Designing a minibinder against a Streptomycetaceae DUF4913 domain-containing protein

Target, the DUF4913 domain-containing protein: MSPPERRARLRELRTWVEWLRHTAELHNEIPPCWYRHRWVREMLTALYLGWLRTYEGEKTPGRELAEAEWINTVHAFKPHMKLPACVSSHQEPPLPPPSNPAADEEWELYLATSADTTEAAKHPAEAEVRRMAAELDPPL

Starting binder: SIFREDKEIFEELKRNQASPEEIRERLKDPVIGNYLKFKFTRANAEDEELDGMSEEEMNQAVIAFVQEEGKR

In silico complex, binder last:
Amino acid sequence: MSPPERRARLRELRTWVEWLRHTAELHNEIPPCWYRHRWVREMLTALYLGWLRTYEGEKTPGRELAEAEWINTVHAFKPHMKLPACVSSHQEPPLPPPSNPAADEEWELYLATSADTTEAAKHPAEAEVRRMAAELDPPL
Amino acid sequence: SIFREDKEIFEELKRNQASPEEIRERLKDPVIGNYLKFKFTRANAEDEELDGMSEEEMNQAVIAFVQEEGKR
Repeated sequence: MSPPERRARLRELRTWVEWLRHTAELHNEIPPCWYRHRWVREMLTALYLGWLRTYEGEKTPGRELAEAEWINTVHAFKPHMKLPACVSSHQEPPLPPPSNPAADEEWELYLATSADTTEAAKHPAEAEVRRMAAELDPPL
Repeated sequence: SIFREDKEIFEELKRNQASPEEIRERLKDPVIGNYLKFKFTRANAEDEELDGMSEEEMNQAVIAFVQEEGKR
């Protein structure tokens, strides 16, 4: 997406978010600086596109279910859009460290022991659940 | 549904060829006013001049937009 196109989409989204904030009384759930927080911006983008599909067209069969699903999605997103640190002004979240050596070491240990059939035998139910989950949701 | 009321008001303003005064009165309401601004901004999203508009400039642009849409 080109910079002019991105600005155009953000203008559109911002005016819709202001409407949503008033219509659904979401002043405490959507911070004024939402656009500076990538995850909040992505959630609001998803709500906007879902709202367009659901409410900004001709009435179609099944629309009532889509409306309920959209409202449920708003409720599901609300606690994750709330930014207590940004109540009075935008607060830039701290940068994560570039790496976490302890977490990387734990990951390598997990990989090494997951191939060990003796470890799988010590925890057969847990190993079986992991195996089934991997088969049902293979990596893409 | 409350999420469709503002759309119905916008369509009525267009259909009735509402006067600038009627549209300005609707712009005072933070709900329908923001809906009208959204429709204008969506239709003109690529216009870089939107970024520098005062509130009154935006109101006048929205009024003109609603009236022009009502002629279609």

None of these binders has been made or assayed; all structures and outcomes are computed predictions.

1. Problem: In the starting binder, the current lead, R4 forms a salt bridge with target E67, F38 rests against target T15, W16, Y48 and W51, and R42 pairs with target E12. What does R4W+F38L+R42Y do? Solution: Predicted affinity decreases sharply. No reliable binding arrangement emerges. Losing the charge pairs along with an aromatic ring may be responsible, but the changes cannot be separated.

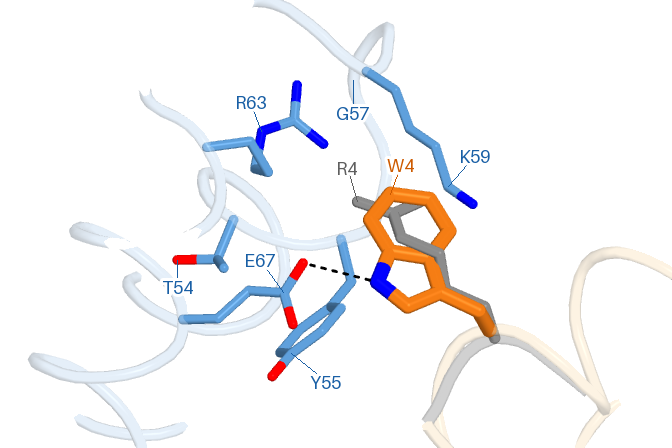
R4W beside target Y55, R63 and E67, with the old side chain gray, the new one orange and target residues blue. Only one of the repeated predictions is pictured each time, with dashes for its possible hydrogen bonds; the description keeps to bonds found in a majority of the models.

2. Problem: Binder Y35 lies against target W19 and W51 and hydrogen-bonds to E56. Binder F38 covers the adjoining aromatic patch, while E46 grazes target A8 and R11. How does Y35V+F38L+E46W fare? Solution: It underperforms badly in silico and cannot be placed on the target with confidence. Valine and leucine may be too small to replace the rings.

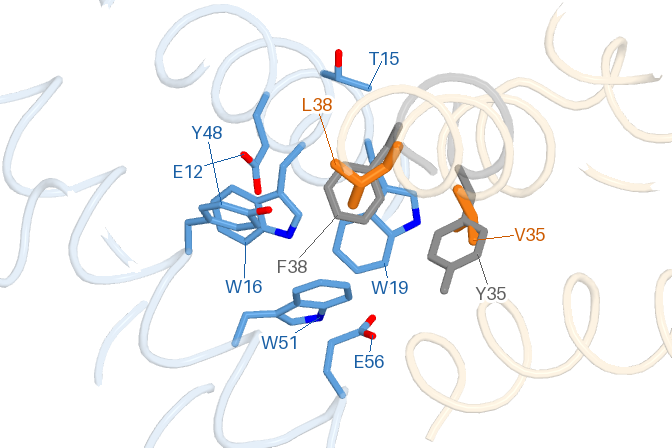
F38L and Y35V with target W16, W19, Y48 and W51.

3. Problem: Binder K7 brushes target Y55, E56 and G57. Binder A45 touches target A8 and hydrogen-bonds through its backbone to R11, while binder E55 makes no lasting contact. What follows from K7R+A45P+E55D? Solution: This mutant is expected to be a much weaker binder. Its R7 bonds to the target Y55 backbone and P45 keeps the backbone bond, but its E48 loses a salt bridge to target R11. Proline may constrain the loop that positions E48.

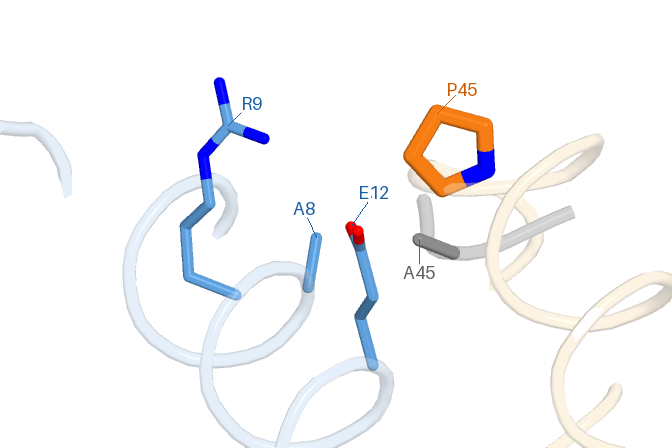
A45P near target A8, R9 and E12.

4. Problem: Binder S1 skims target Y55, and N34 sits against target W19 while hydrogen-bonding to H22. How does S1M+N34Y compare with the current lead? Solution: Predicted affinity decreases. M1 grazes target E67 and Y34 spreads over target E18, W19 and H22, but binder R4 loses its bonds to the target backbone and F3 leaves target I71. The bulkier residue 34 may shift the binder.

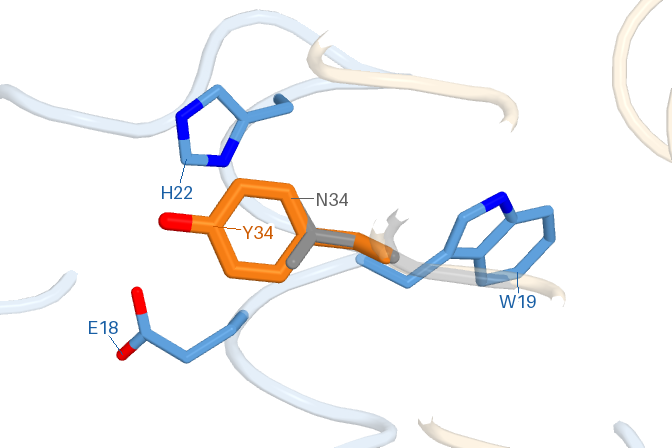
N34Y with target E18, W19 and H22.

5. Problem: Binder D6 hydrogen-bonds to target W19, Y35 contacts target W19, W51 and E56, and E48 pairs with target R7 and R11. What is the effect of D6F+Y35V+E48A? Solution: A far weaker binder is expected. The modelled complex is too uncertain to read, though removing polar partners and a ring together is a plausible cause.

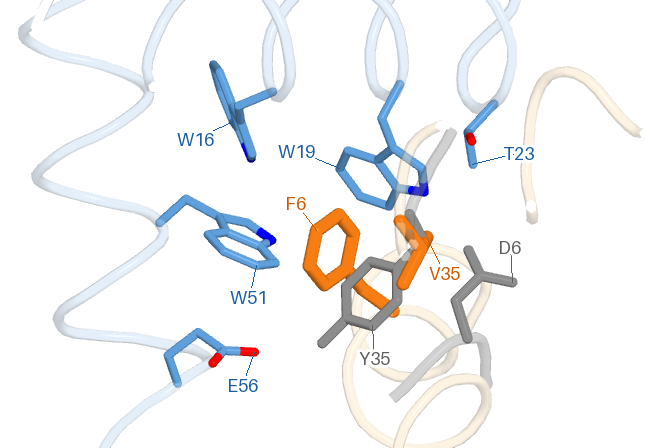
D6F and Y35V near target W19, T23, W51 and E56.

6. Problem: Binder S1 skims target Y55, and F3 nestles among target W19, T23, Y55, W70 and I71. Binder R4 engages target T54, Y55, R63 and E67. What happens with S1Y+F3A+R4L? Solution: The mutant underperforms in silico. Y1 makes only glancing contact and L4 none that lasts. A3 touches target W19, W51 and Y55 but misses W70 and I71, probably leaving this hydrophobic pocket underfilled.

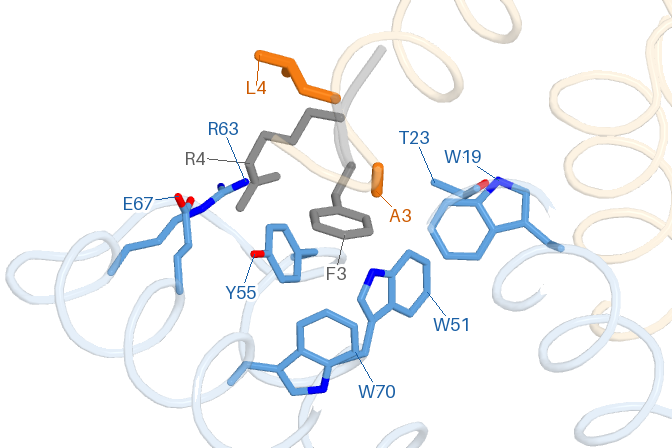
F3A and R4L with target W19, Y55, R63, E67 and W70.

7. Problem: Binder V31 leans on target H22 and T23, and F38 on target T15, W16, Y48 and W51. How does V31S+F38M perform? Solution: Predicted affinity decreases greatly. S31 hydrogen-bonds to target T23, while M38 retains the ring's partners except Y48. Binder N34 also loses its bond to target H22, and E48 its bridge to target R11. Flexible methionine may brace the interface less well than a flat ring, although neither change is isolated.

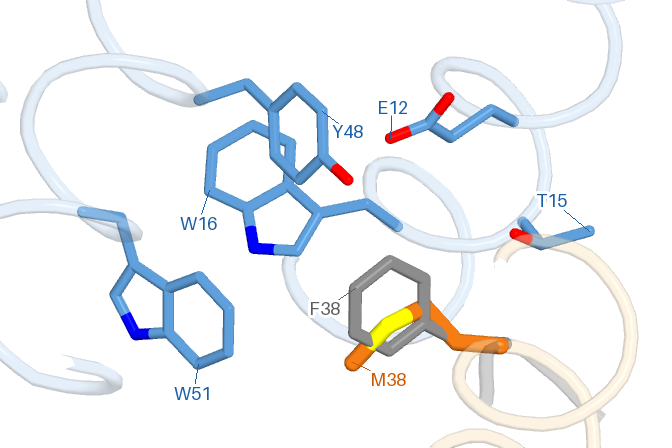
F38M among target T15, W16, Y48 and W51.

8. Problem: Binder P30 touches target H22, K39 pairs with target E56, and R42 pairs with target E12 while lying against L52. What does P30T+K39H+R42K do? Solution: It is expected to be a weaker binder. T30 still meets target H22, but H39 offers target E56 only a hydrogen bond, and K42 touches target E12 without a salt bridge. Poorer pairing with these acidic residues is the likely cost.

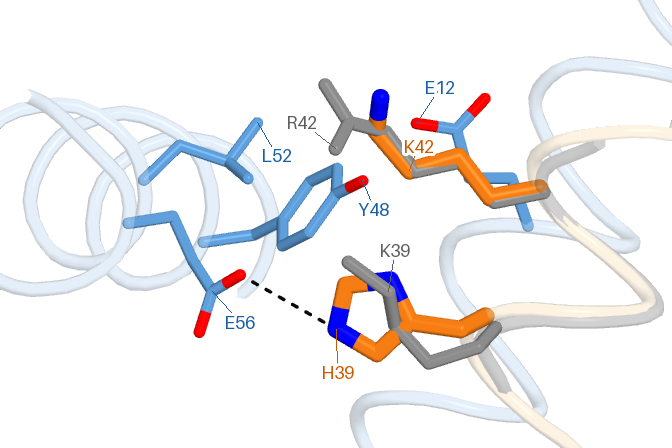
R42K and K39H with target E12, Y48, L52 and E56.

9. Problem: Binder F3 occupies the pocket by target W70, R42 pairs with target E12, and E48 with target R7 and R11. What is predicted for F3S+R42G+E48K? Solution: It underperforms severely in silico, with no dependable bound structure. The changes presumably empty the pocket, loosen a helix with glycine and bring a positive charge toward the target's arginines.

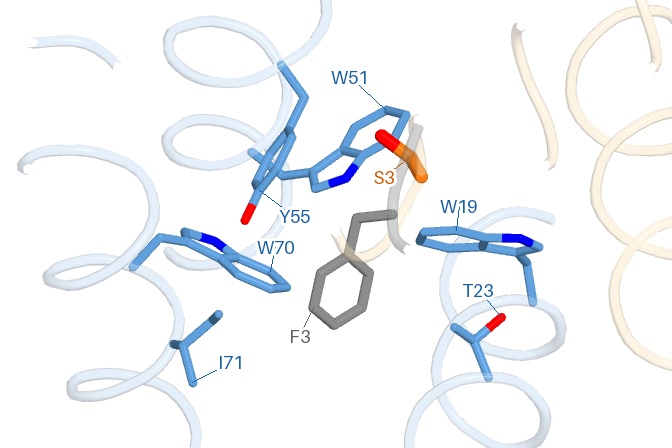
F3S among target W19, T23, Y55, W70 and I71.

10. Problem: Binder F38 covers the patch around target W16, E48 pairs with target R7 and R11, and L50 rests on target R11. How does F38E+E48S+L50Q fare? Solution: Predicted affinity decreases steeply, and the binder's placement is unresolved. Burying a carboxylate among aromatic rings is probably costly, as is removing the partners of target R11.

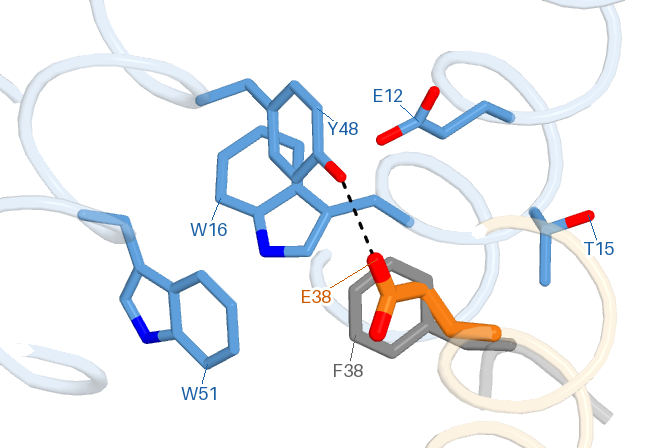
F38E beside target E12, T15, W16, Y48 and W51.

11. Problem: In a binder loop, A45 contacts target A8 and R11, and D47 just reaches target R11. What follows from A45I+D47N? Solution: The mutant is expected to bind far more weakly. I45 lies against target A8, R9 and E12 without the backbone bond to R11, N47 stays marginal, and binder E48 loses its salt bridges. A branched side chain may push the loop out of position.

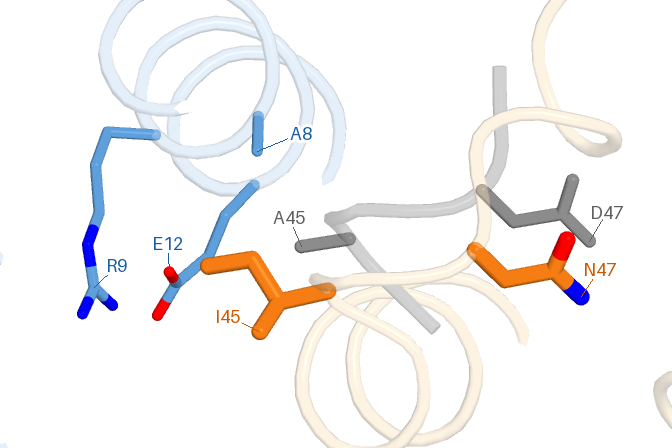
A45I and D47N with target A8, R9 and E12.

12. Problem: Binder N34 contacts target W19 and H22, and E48 pairs with target R7 and R11. How does N34F+E48Y compare? Solution: In silico, it underperforms the current lead by a wide margin. F34 covers target E18, W19 and H22, while the binder's new Y48 touches only target P4, and its A45 detaches from target A8 and R11. Bulk at 34 and lost charge at 48 may both contribute.

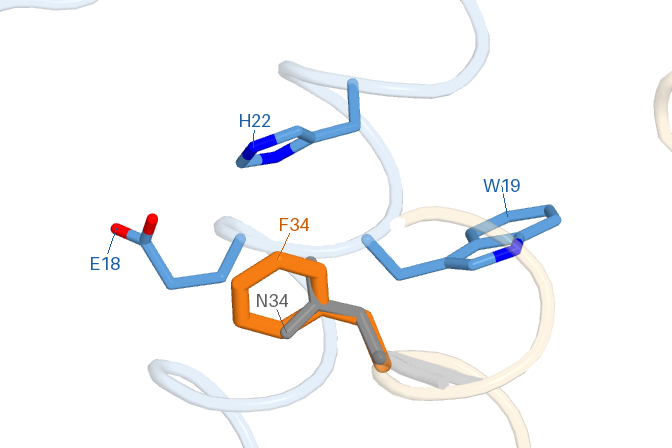
N34F near target E18, W19 and H22.

13. Problem: Binder R4 bonds to the backbone of target T54 and Y55 and pairs with E67, while binder D51 pairs with target R11. What does R4I+D51E do? Solution: Predicted affinity decreases markedly. I4 touches only target Y55 and E51 has no stable partner, although binder K7 gains bonds to the target backbone. Isoleucine's side chain cannot hydrogen-bond, and glutamate may have the wrong reach despite keeping the charge.

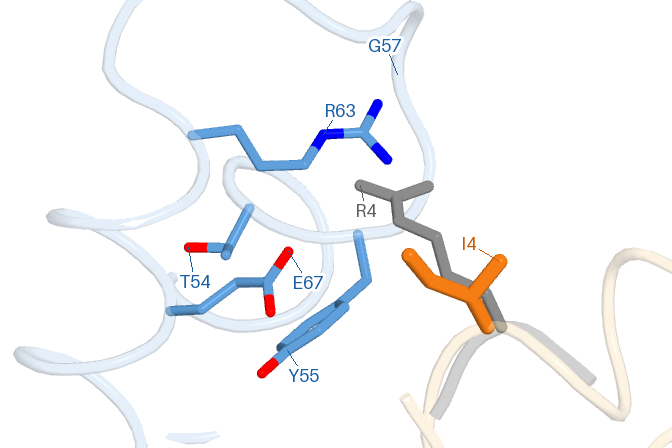
R4I with target T54, Y55, R63 and E67.

14. Problem: Binder R4 contacts target T54, Y55 and E67 and lies beside the similarly charged R63. Binder N34 contacts target W19 and H22. What is the effect of R4Y+N34A? Solution: The mutant outperforms the starting binder in silico and becomes the current lead. Y4 rests on target Y55 and E67 and hydrogen-bonds to R63 and E67. Binder A34 still touches target W19, and R42 gains a salt bridge to target E56, though some packing is lost elsewhere. Tyrosine plausibly relieves repulsion while keeping polar bonds, and alanine suits a helix; either change could account for the gain.

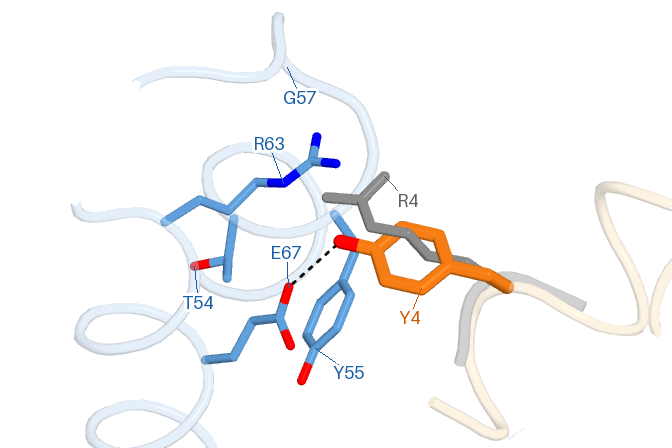
R4Y with target T54, Y55, R63 and E67.

15. Problem: In the current lead, F3 sits among target W19, T23, Y55 and W70, and D6 hydrogen-bonds to target W19. How does F3G+D6P perform? Solution: A much weaker binder is expected. Both new residues hardly reach the target, and binder R42 loses its bridge to target E56. Glycine likely leaves the pocket vacant, while proline removes a hydrogen bond and may distort the first helix.

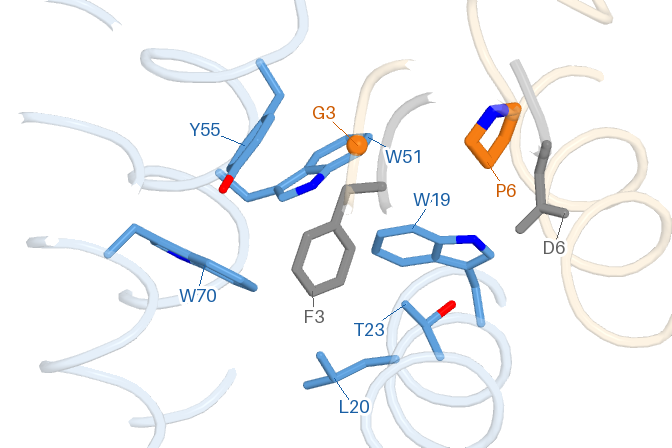
F3G and D6P near target W19, T23, Y55 and W70.

16. Problem: Binder V31 now lies against target H22 and T23, Y35 against target W19, and T41 against target R11 and T15. What happens with V31S+Y35F+T41V? Solution: Predicted affinity increases, making this the current lead. S31 hydrogen-bonds to target T23, F35 meets target W19 and W51, and V41 keeps threonine's partners. Binder F3 adds contact with target A24 and I71, and K7 bonds to the target Y55 backbone. A more hydrophobic face at 35 and 41 may seat the helix better. V31S also appears in mutant 7, suggesting that F38M is the liability there.

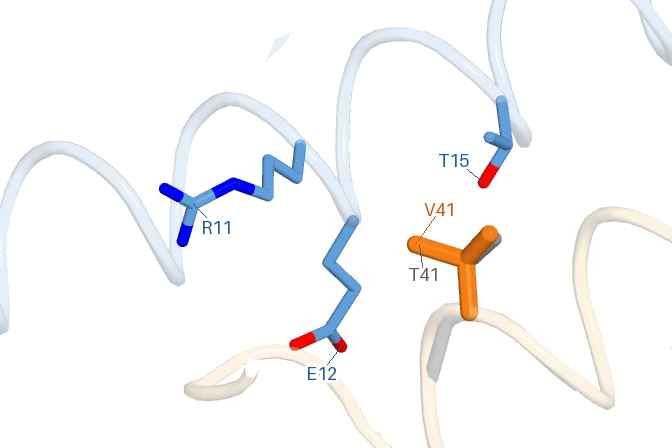
T41V beside target R11, E12 and T15.

17. Problem: Binder E5, F10 and G52 all lie in helices and lack sustained contact with the target. What does E5K+F10Y+G52S do? Solution: It is expected to be a stronger binder and becomes the current lead. The new residues also stay off the target. Binder S1 gains a hydrogen bond to target E67 as binder Y4 lets go of it, an exchange that does not clearly explain the result.

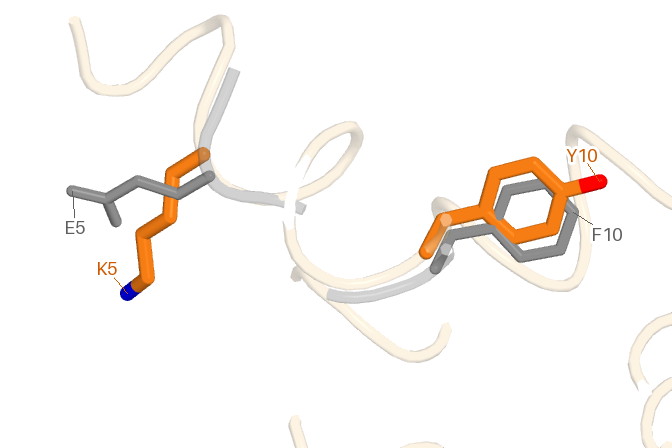
E5K and F10Y, with no target residue near enough to draw.

The best design overall is mutant 17, which carries R4Y+E5K+F10Y+V31S+N34A+Y35F+T41V+G52S and far outperforms the starting binder in silico.

Final binder: SIFYKDKEIYEELKRNQASPEEIRERLKDPSIGAFLKFKFVRANAEDEELDSMSEEEMNQAVIAFVQEEGKR

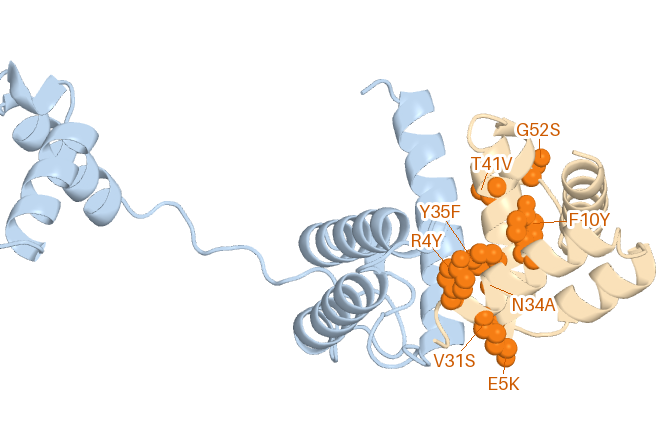
The final complex, with the target pale blue, the binder pale orange and side chains that differ from the start as orange spheres.

The predictions favor a binder that meets this target's aromatic surface with rings of its own: F3 in the pocket lined by target W19, Y55, W70 and I71, F35 against target W19 and W51, and F38 against target W16, Y48 and W51. At binder position 4 they favor tyrosine, which can hydrogen-bond to target R63 without repelling it. Compact residues suit the positions around this core, namely S31, A34, V41 and A45.

They also favor matched charges, with binder K39 and R42 facing target E56 and E12, and binder E48 and D51 facing the target's R7 and R11 patch, supported by binder L50. Changes to avoid in the binder include removing the rings at 3, 35 or 38, placing an aliphatic residue at 4, adding bulk at 34, putting proline or isoleucine at 45, and disturbing these salt bridges, even with a residue of the same charge. Every mutant combines changes, so each of these preferences remains an inference.